# Mutations in a nanobody designed against Sb8

Target, Sb8: MPFPTLEQLKQQCRLDEDTTVEDDLLKTYAQAAIKRAENYLNRRLYEEAVPATDPDGLVVSDDVTLAIMLTVGYWYENREAQSIPMGFKALLEPYRYIPL

Starting nanobody (VHH): QVQLQESGGGLVQAGGSLRLSCAASGSVSSLLDVDWDRQAPGKQRELVATISPDGSTNYADSVKGRFTISRDNAKNTVYLQMNSLKPEDTAVYYCNARFWSGDRFRGDYWGQGTQVTVSS

Here is the predicted structure of the unmutated complex.
């Protein structure tokens, strides 16, 4: 399960899995967190395999999944936040593509 | 299931225009990022244009100023308007999409492609 599921995001945010009222909000946060991760990594994230057309891509690992989940949970609890949680960069740093 | 269908390809003279469509059908809650790629015979597939859910776009240098990507969220459809076509634009054009399908975020879903041929 490379990207977080909506159920996992609800668990992160301490929401009942049967509650659907905030599904659109969580999906919006997930999309933003994925984009923020890709921008930080300088790499596109892929669910299963990196295509030959984008050799600099990265298959989502557990660290990346956790970074996305932490970020969604952080934004859910801090709706006015303009930042990312402290653990985000630490989890992603080993995977960054830094061009020479 | 989700199906992406490209259309709008064909044969056109240099300097002409075509409009490609990428329509999503099936269990798609919303289209997110959509890319147009192309692959000419004997060459690697290359990114042509991208469009984000908020309408933000990006283009390959080789097509800037000539191609315009747009989206119609009501139809789950993305378009590529190709103007001032050159023989070098001859390729099979593919769309790739990210989308929510129920509770699952999906990426790397490709259509079957549409042929564009630009004659001199």
């Amino acid at each position: 399960m490379p990207f977080p599921t909506l159920e996992q995001l609800k668990q992160q945010c301490r929401l009942d899995e049967d509650t659907t009222v905030e599904d659109d909000l969580l999906k919006t946060y997930a999309q933003a967190a994925i984009k923020r991760a890709e921008n930080y990594l300088n790499r596109r994230l892929y669910e299963e395999a990196v295509p030959a057309t984008d050799p600099d891509g990265l298959v989502v690992s557990d660290d990346v999944t956790l970074a996305i989940m932490l970020t969604v949970g952080y934004w859910y609890e801090n709706r006015e936040a303009q930042s990312i949680p402290m653990g985000f960069k630490a989890l992603l740093e080993p995977y960054r593509y830094i061009p020479l | 299931q989700v199906q992406l269908q490209e259309s709008g390809g064909g044969l056109v003279q240099a300097g002409g225009s075509l409009r490609l469509s990428c329509a999503a059908s099936g269990s798609v809650s919303s289209l997110l990022d959509v890319d147009w790629d192309r692959q000419a015979p004997g060459k690697q597939r290359e990114l042509v244009a991208t469009i984000s859910p908020d309408g933000s776009t990006n283009y390959a240098d080789s097509v800037k100023g000539r191609f315009t990507i747009s989206r119609d969220n009501a139809k789950n459809t993305v378009y590529l308007q190709m103007n001032s076509l050159k023989p070098e634009d001859t390729a099979v054009y593919y769309c790739n999409a990210r989308f929510w399908s129920g509770d699952r975020f999906r990426g790397d879903y490709w259509g079957q492609g549409t042929q564009v041929t630009v004659s001199s």

The site on Sb8 combined a helical face (Lys27, Ala30, Gln31, Ile34, Lys35 and Glu38), an N-terminal stretch including Phe3 and Leu6, and a loop region from Arg44 to Asp54. In the starting design, the binder's CDR3 reached all three parts, its CDR1 lay near target Gln31, Lys35 and Arg44, and its framework touched target Thr53. Residues are numbered sequentially along each chain, not by an antibody scheme.

All structures and binding outcomes described here were predicted by computation, and none was measured experimentally. Each mutant was made from, and compared with, the current lead, which at first was the starting design.

## Isoleucine in place of Trp100

Binder Trp100, in CDR3, rested against target Lys27 and Ala30. With isoleucine in its place, the mutant ranked worse. No reliable bound arrangement emerged, but a smaller, branched side chain probably could not cover the helix as the broad indole ring had.

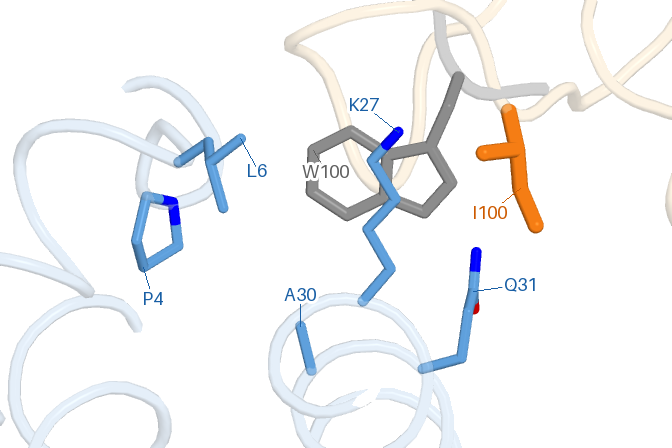
Isoleucine (orange) in place of binder Trp100 (gray), with target Pro4, Leu6, Lys27, Ala30 and Gln31 in blue. The close-ups each come from a single predicted structure, whose polar contacts are dashed; a bond that most other predictions lack is treated as absent in the text.

## Histidine in place of Phe105

Histidine replaced the binder's CDR3 residue Phe105, which lay against target Phe3 and Ile34. The calculation disfavored the mutation. The mutant's placement was uncertain, although a more polar ring would plausibly be a poorer partner for these hydrophobic side chains.

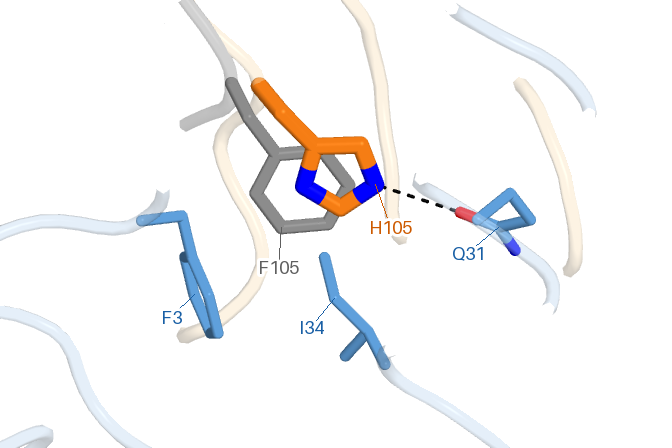
Histidine in place of binder Phe105, with target Phe3, Gln31 and Ile34.

## Threonine in place of Trp100

Threonine was substituted for binder Trp100, whose ring covered target Lys27 and Ala30. The result was a large predicted loss. The new contacts could not be assigned, but threonine presumably offered too little nonpolar surface.

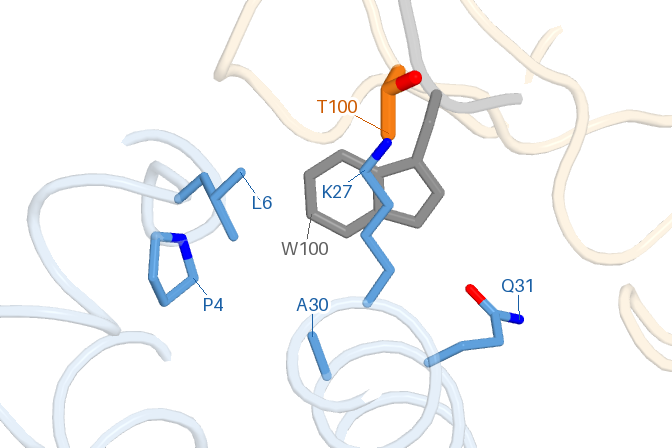
Threonine in place of binder Trp100, with target residues including Lys27, Ala30 and Gln31.

## Serine in place of Trp100

This mutant had serine where binder Trp100 had met target Lys27 and Ala30. It ranked far worse than the current lead. The model gave no dependable complex; so short a side chain would probably leave this patch of helix uncovered.

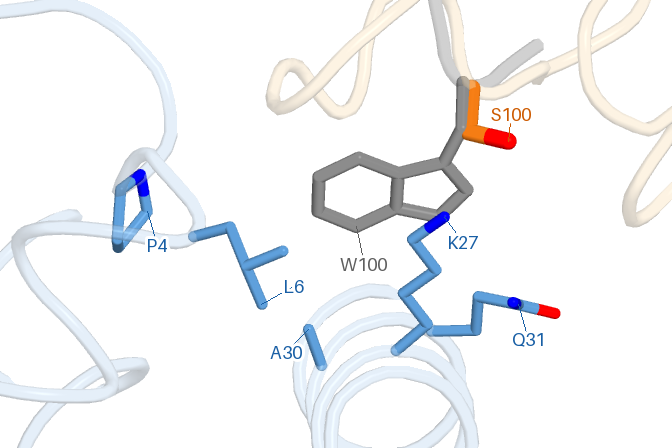
Serine in place of binder Trp100, with target residues including Leu6, Lys27 and Ala30.

## Leucine in place of Trp100

Leucine took the place of binder Trp100 opposite target Lys27 and Ala30. By the model, this mutant was much less likely to bind. Its pose was unresolved, but the outcome suggested that hydrophobicity alone was insufficient and that the indole's size or flatness mattered.

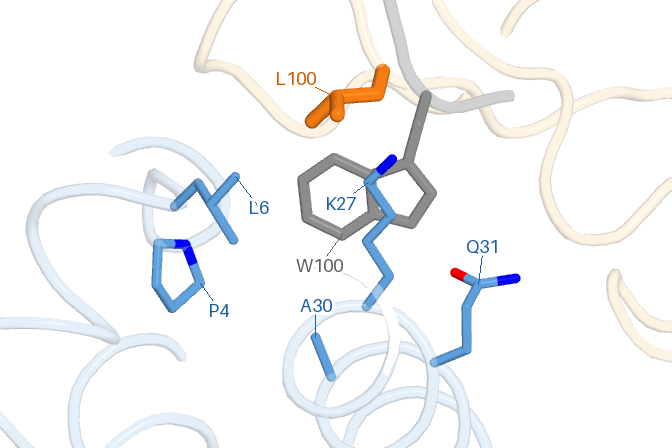
Leucine in place of binder Trp100, with target residues including Lys27, Ala30 and Gln31.

## Lysine in place of Arg106

Binder Arg106, in CDR3, only grazed target Glu47. Lysine in its place left the ranking essentially unchanged and was not kept. It made similarly marginal contact with that glutamate, consistent with two positive side chains being interchangeable at the interface edge.

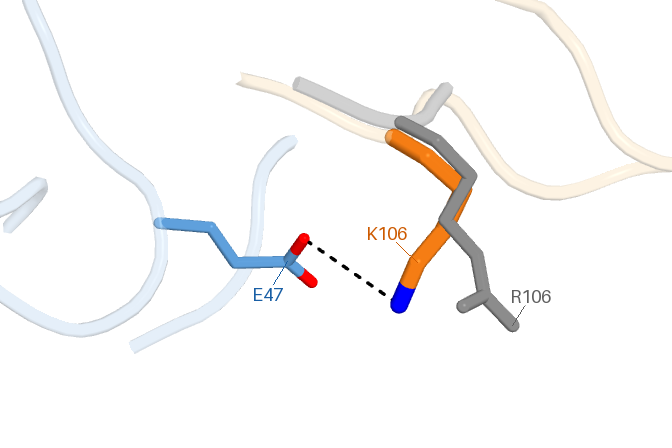
Lysine in place of binder Arg106, with target Glu47.

## Glutamine in place of Leu32

In CDR1, glutamine replaced binder Leu32, which leaned on target Gln31. The calculation had no clear preference, so the current lead stood. Binder Gln32 kept the packing, and both it and binder Trp100 gained hydrogen bonds to target Gln31. Such bonds may do little more than replace those made with water.

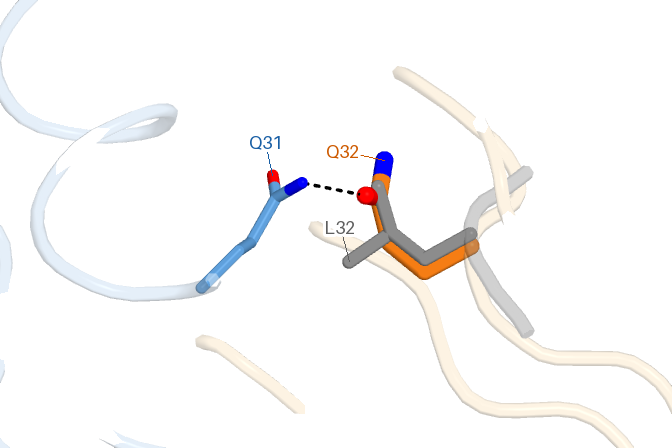
Glutamine in place of binder Leu32, with target Gln31.

## Glutamate in place of Trp100

Glutamate was introduced where binder Trp100 contacted target Lys27 and Ala30. The mutation was predicted to diminish binding sharply. No trustworthy pose was obtained, and any attraction to the target lysine apparently could not make up for the missing ring.

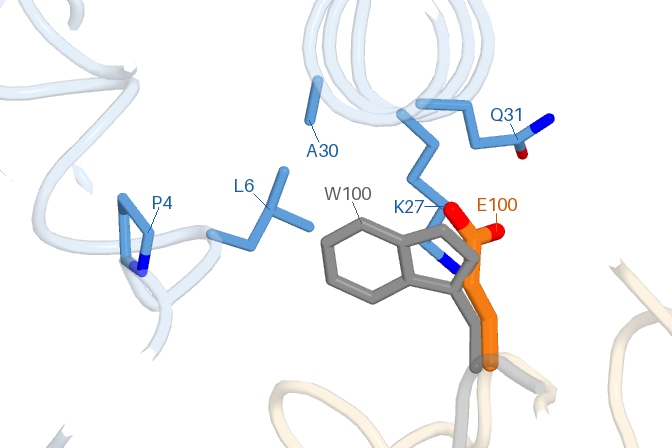
Glutamate in place of binder Trp100, overlaid on the current lead's pose, with target residues including Lys27, Ala30 and Gln31.

## Arginine in place of Leu32

Binder Leu32, in contact with target Gln31, was changed to arginine. The mutant ranked about level with the current lead and was not retained. Arg32 packed against and hydrogen-bonded to the same glutamine. Binder Arg45 also gained contacts with target Thr53 and Asp54, as did binder Trp100 with target Leu6. The cost of ordering and desolvating a long, charged side chain may have offset these additions.

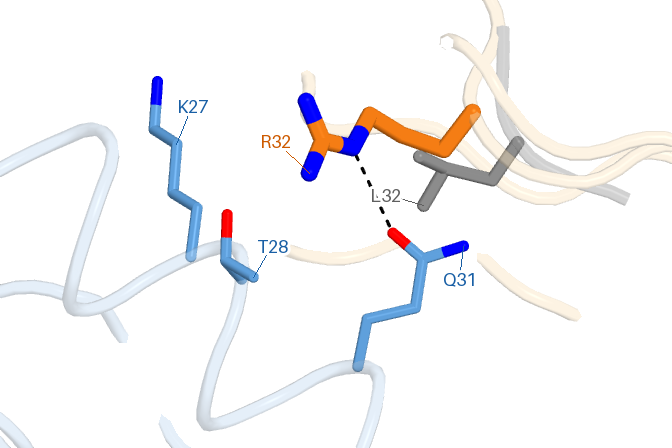
Arginine in place of binder Leu32, with target Lys27, Thr28 and Gln31.

## Threonine in place of Leu32

Threonine was substituted for binder Leu32 beside target Gln31. The calculation favored this mutant, which became the current lead. Thr32 preserved the packing, and binder Trp100 gained a hydrogen bond to target Gln31. That bond had also appeared with glutamine at position 32, without benefit, so the contacts did not fully explain the gain. A compact side chain may simply have fitted better.

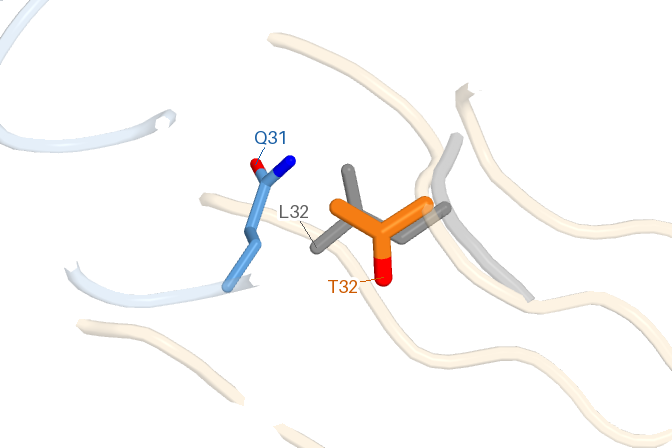
Threonine in place of binder Leu32, with target Gln31.

## Tyrosine in place of Gly102

In the current lead, the binder's CDR3 residue Gly102 only brushed target Lys27. Tyrosine in its place gave a predicted loss. Tyr102 hardly engaged that lysine either, although binder Arg45 gained a hydrogen bond to target Thr53 and binder Phe105 reached target Gln31. The loop may have needed a backbone shape that glycine adopts most easily.

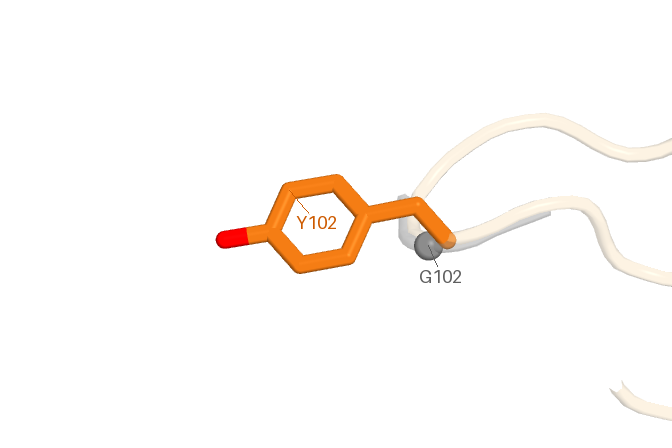
Tyrosine in place of binder Gly102, with no target residue near enough to be drawn.

## Tyrosine in place of Asp108

Binder Asp108, in CDR3, formed a salt bridge with target Arg44 and lay against target Tyr46. Tyrosine in its place was predicted to boost binding and was carried forward with Thr32. The ring packed against both target residues. Target Arg44 gained a salt bridge with binder Asp37, lost its hydrogen bond to binder Asn96, and now lay near the like charge of binder Arg45 instead of Arg98. Binder Arg45 also bonded to the backbone of target Thr53. The gain probably reflected broader packing, with another aspartate taking over the charge pairing.

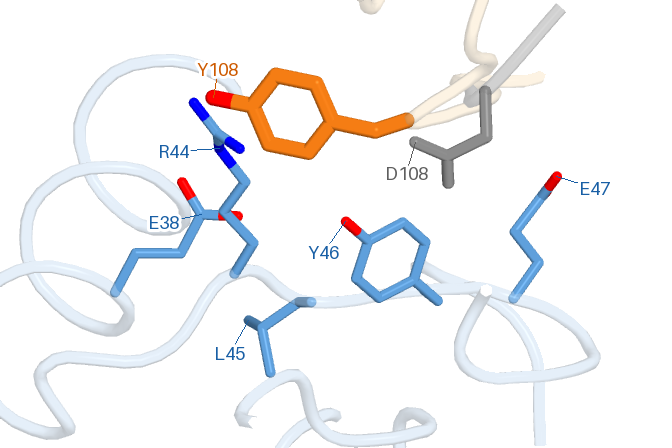
Tyrosine in place of binder Asp108, with target Glu38, Arg44, Leu45, Tyr46 and Glu47.

## Glutamine in place of Arg98

Glutamine replaced binder Arg98, a CDR3 residue salt-bridged to target Glu38. The mutant ranked better and became the current lead, retaining Thr32 and Tyr108. Binder Gln98 hydrogen-bonded to target Glu38, and binder Asn96 regained its bond to target Arg44. Binder Asp103 paired with target Lys27, but approached the like-charged target Asp23 and lost its backbone bond to target Leu6. A bond from binder Ser52 to target Lys35 also disappeared. A shorter, neutral side chain may have better suited a glutamate flanked by positive residues.

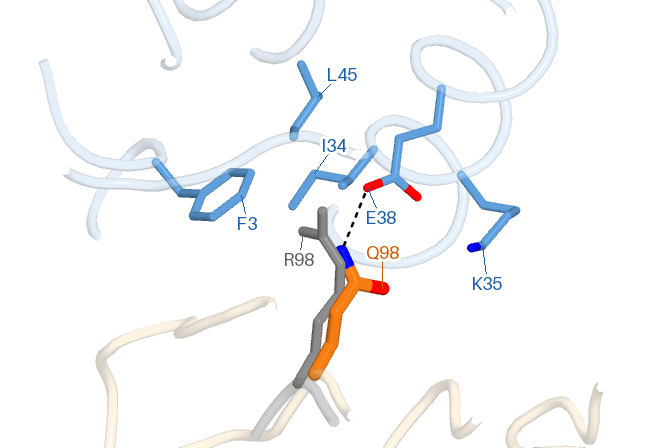
Glutamine in place of binder Arg98, with target Phe3, Ile34, Lys35, Glu38 and Leu45.

## Leucine in place of Gly102

The backbone of binder Gly102 now hydrogen-bonded to target Lys27. With leucine there, the nanobody was less likely to bind, by the model. The bond persisted, binder Asp103 regained its backbone bond to target Leu6, and binder Arg104 paired with target Glu47. These contacts did not account for the loss, which, as with tyrosine, hinted at strain in the loop.

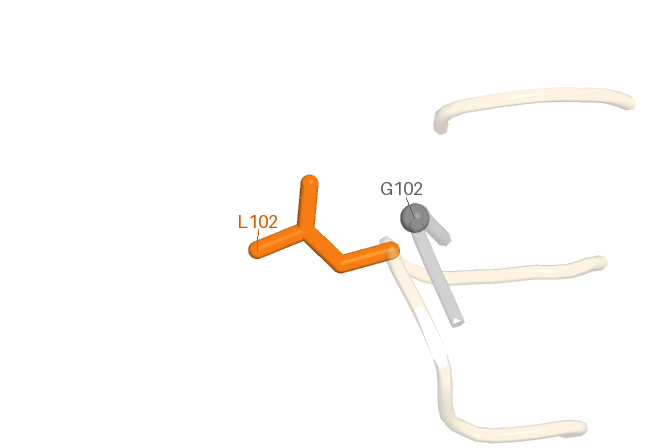
Leucine in place of binder Gly102, with no target residue close enough to be shown.

## Glutamate in place of Asp33

Binder Asp33, in CDR1, lay against target Lys35 and formed a salt bridge with it. Glutamate in its place brought neither a predicted gain nor a loss and was not adopted. Both interactions survived, probably because the flexible lysine accommodated the extra length. Elsewhere, backbone hydrogen bonds from the binder to target Leu6 and Glu47 appeared, while binder Asn96 and Tyr108 lost bonds to target Arg44 and Lys35, respectively.

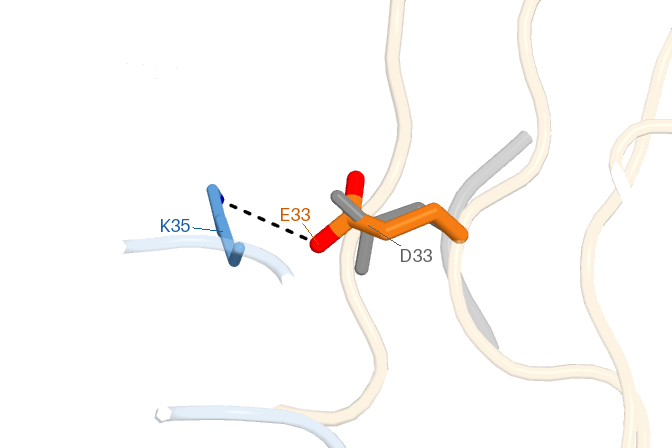
Glutamate in place of binder Asp33, with target Lys35.

## Arginine in place of Phe105

Arginine was introduced where binder Phe105 met target Phe3 and Ile34. The mutation was strongly disfavored by the calculation. Arg105 still touched both residues, but binder Asn96, Gln98 and Trp100 lost their hydrogen bonds to the target, while binder Asp103 and Tyr108 gained contacts. As with histidine, a polar group probably suited this hydrophobic patch poorly, and burying a full charge would cost more.

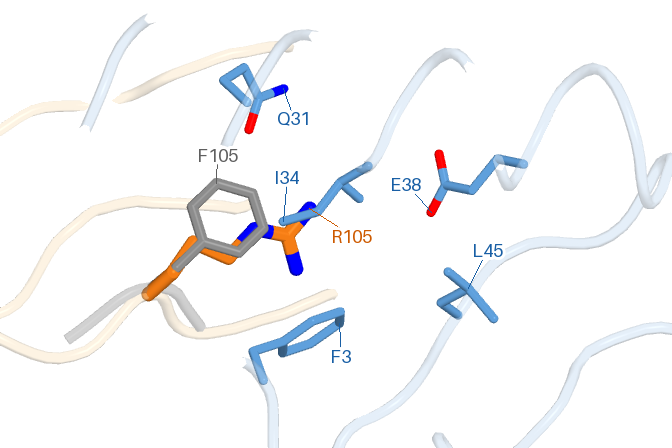
Arginine in place of binder Phe105, with target Phe3, Gln31, Ile34, Glu38 and Leu45.

## Tryptophan in place of Asp103

Binder Asp103, in CDR3, touched target Leu6 and was salt-bridged to target Lys27, close to the target's Asp23. The tryptophan mutant ranked worse. Trp103 packed against target Leu6 and Glu7 and made a backbone hydrogen bond with the leucine. However, the salt bridge was gone, as were the bonds from binder Gly102 to target Lys27 and from binder Asn96 to target Arg44. The added packing apparently did not repay these losses.

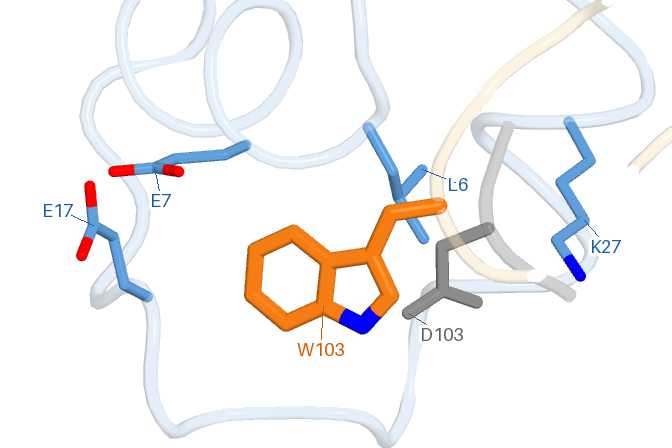
Tryptophan in place of binder Asp103, with target Leu6, Glu7, Glu17 and Lys27.

## Arginine in place of Gly107

Binder Gly107, in CDR3, made only glancing contact with target Phe3, Leu45, Tyr46 and Glu47. Arginine in its place produced a large predicted loss. On the target, the new side chain paired with Glu38, bonded to the Leu45 backbone and touched Tyr46, but it also approached the positive Lys35 and Arg44. Binder Asp35 replaced Asp33 as the partner of target Lys35, and binder Arg45 lost its salt bridge to target Asp54. Crowding and charge repulsion probably outweighed the new contacts.

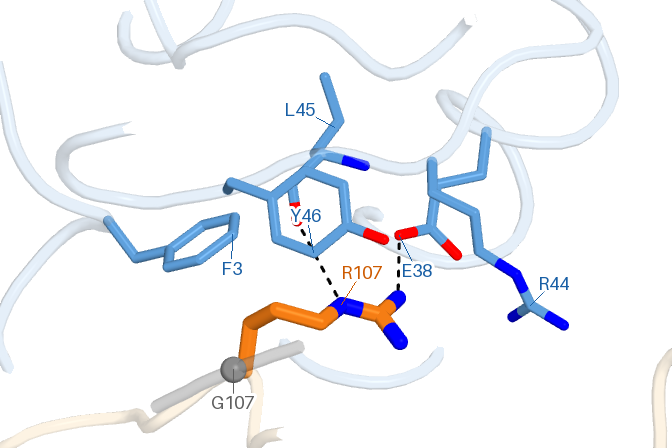
Arginine in place of binder Gly107, with target Phe3, Glu38, Arg44, Leu45 and Tyr46.

## Histidine in place of Asp33

Histidine replaced binder Asp33, which both packed against and formed a salt bridge with target Lys35. The mutant ranked about the same, leaving the current lead in place. His33 kept only the packing, suggesting that the salt bridge was dispensable.

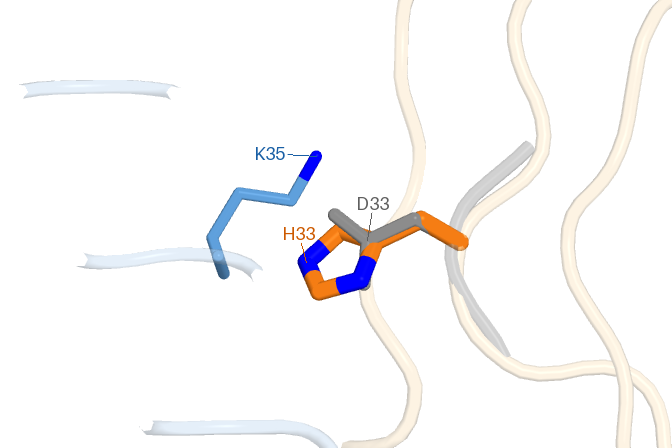
Histidine in place of binder Asp33, with target Lys35.

## Threonine, glutamine and tyrosine in place of Leu32, Arg98 and Asp108

The best design overall carried these three mutations and ranked far better than the starting nanobody, with a well-defined predicted interface.

Final sequence: QVQLQESGGGLVQAGGSLRLSCAASGSVSSLTDVDWDRQAPGKQRELVATISPDGSTNYADSVKGRFTISRDNAKNTVYLQMNSLKPEDTAVYYCNAQFWSGDRFRGYYWGQGTQVTVSS

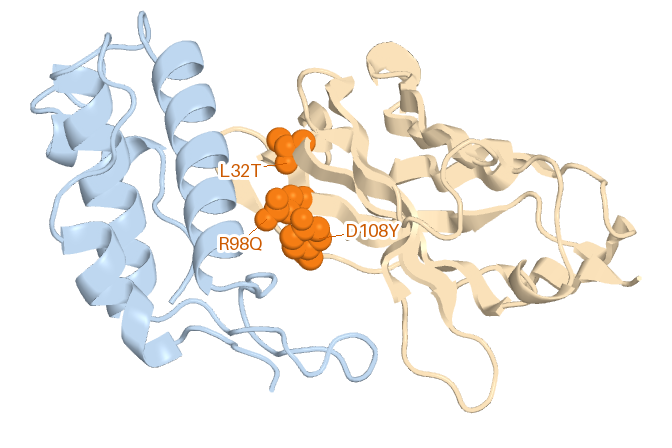
The whole final complex, with Sb8 in pale blue, the binder in pale orange and the side chains of binder Thr32, Gln98 and Tyr108 as orange spheres.

## What the predictions favored against Sb8

The predictions favored an interface built on aromatic residues in the binder's CDR3: tryptophan at 100 over target Lys27 and Ala30, phenylalanine at 105 against target Phe3 and Ile34, and tyrosine at 108 against target Arg44 and Tyr46.

Around them, the calculation preferred a neutral hydrogen-bonding glutamine at binder position 98 facing target Glu38, a compact threonine at 32, aspartate over tryptophan at 103 beside target Lys27, and glycine at 102 and 107. Binder position 33 tolerated glutamate or histidine, and 106 tolerated lysine. In the final model, binder Asp35 and Asp37 also paired with target Arg44, and the binder's framework residues Arg45, Tyr94 and Trp110 met the target loop around Thr53, although none of these was mutated.

The changes to avoid, by the model, were smaller nonaromatic residues at binder position 100, polar or charged residues at 105, bulky side chains at 102 and arginine at 107. Extra contacts alone were a poor guide, since several mutants gained them and ranked the same or worse.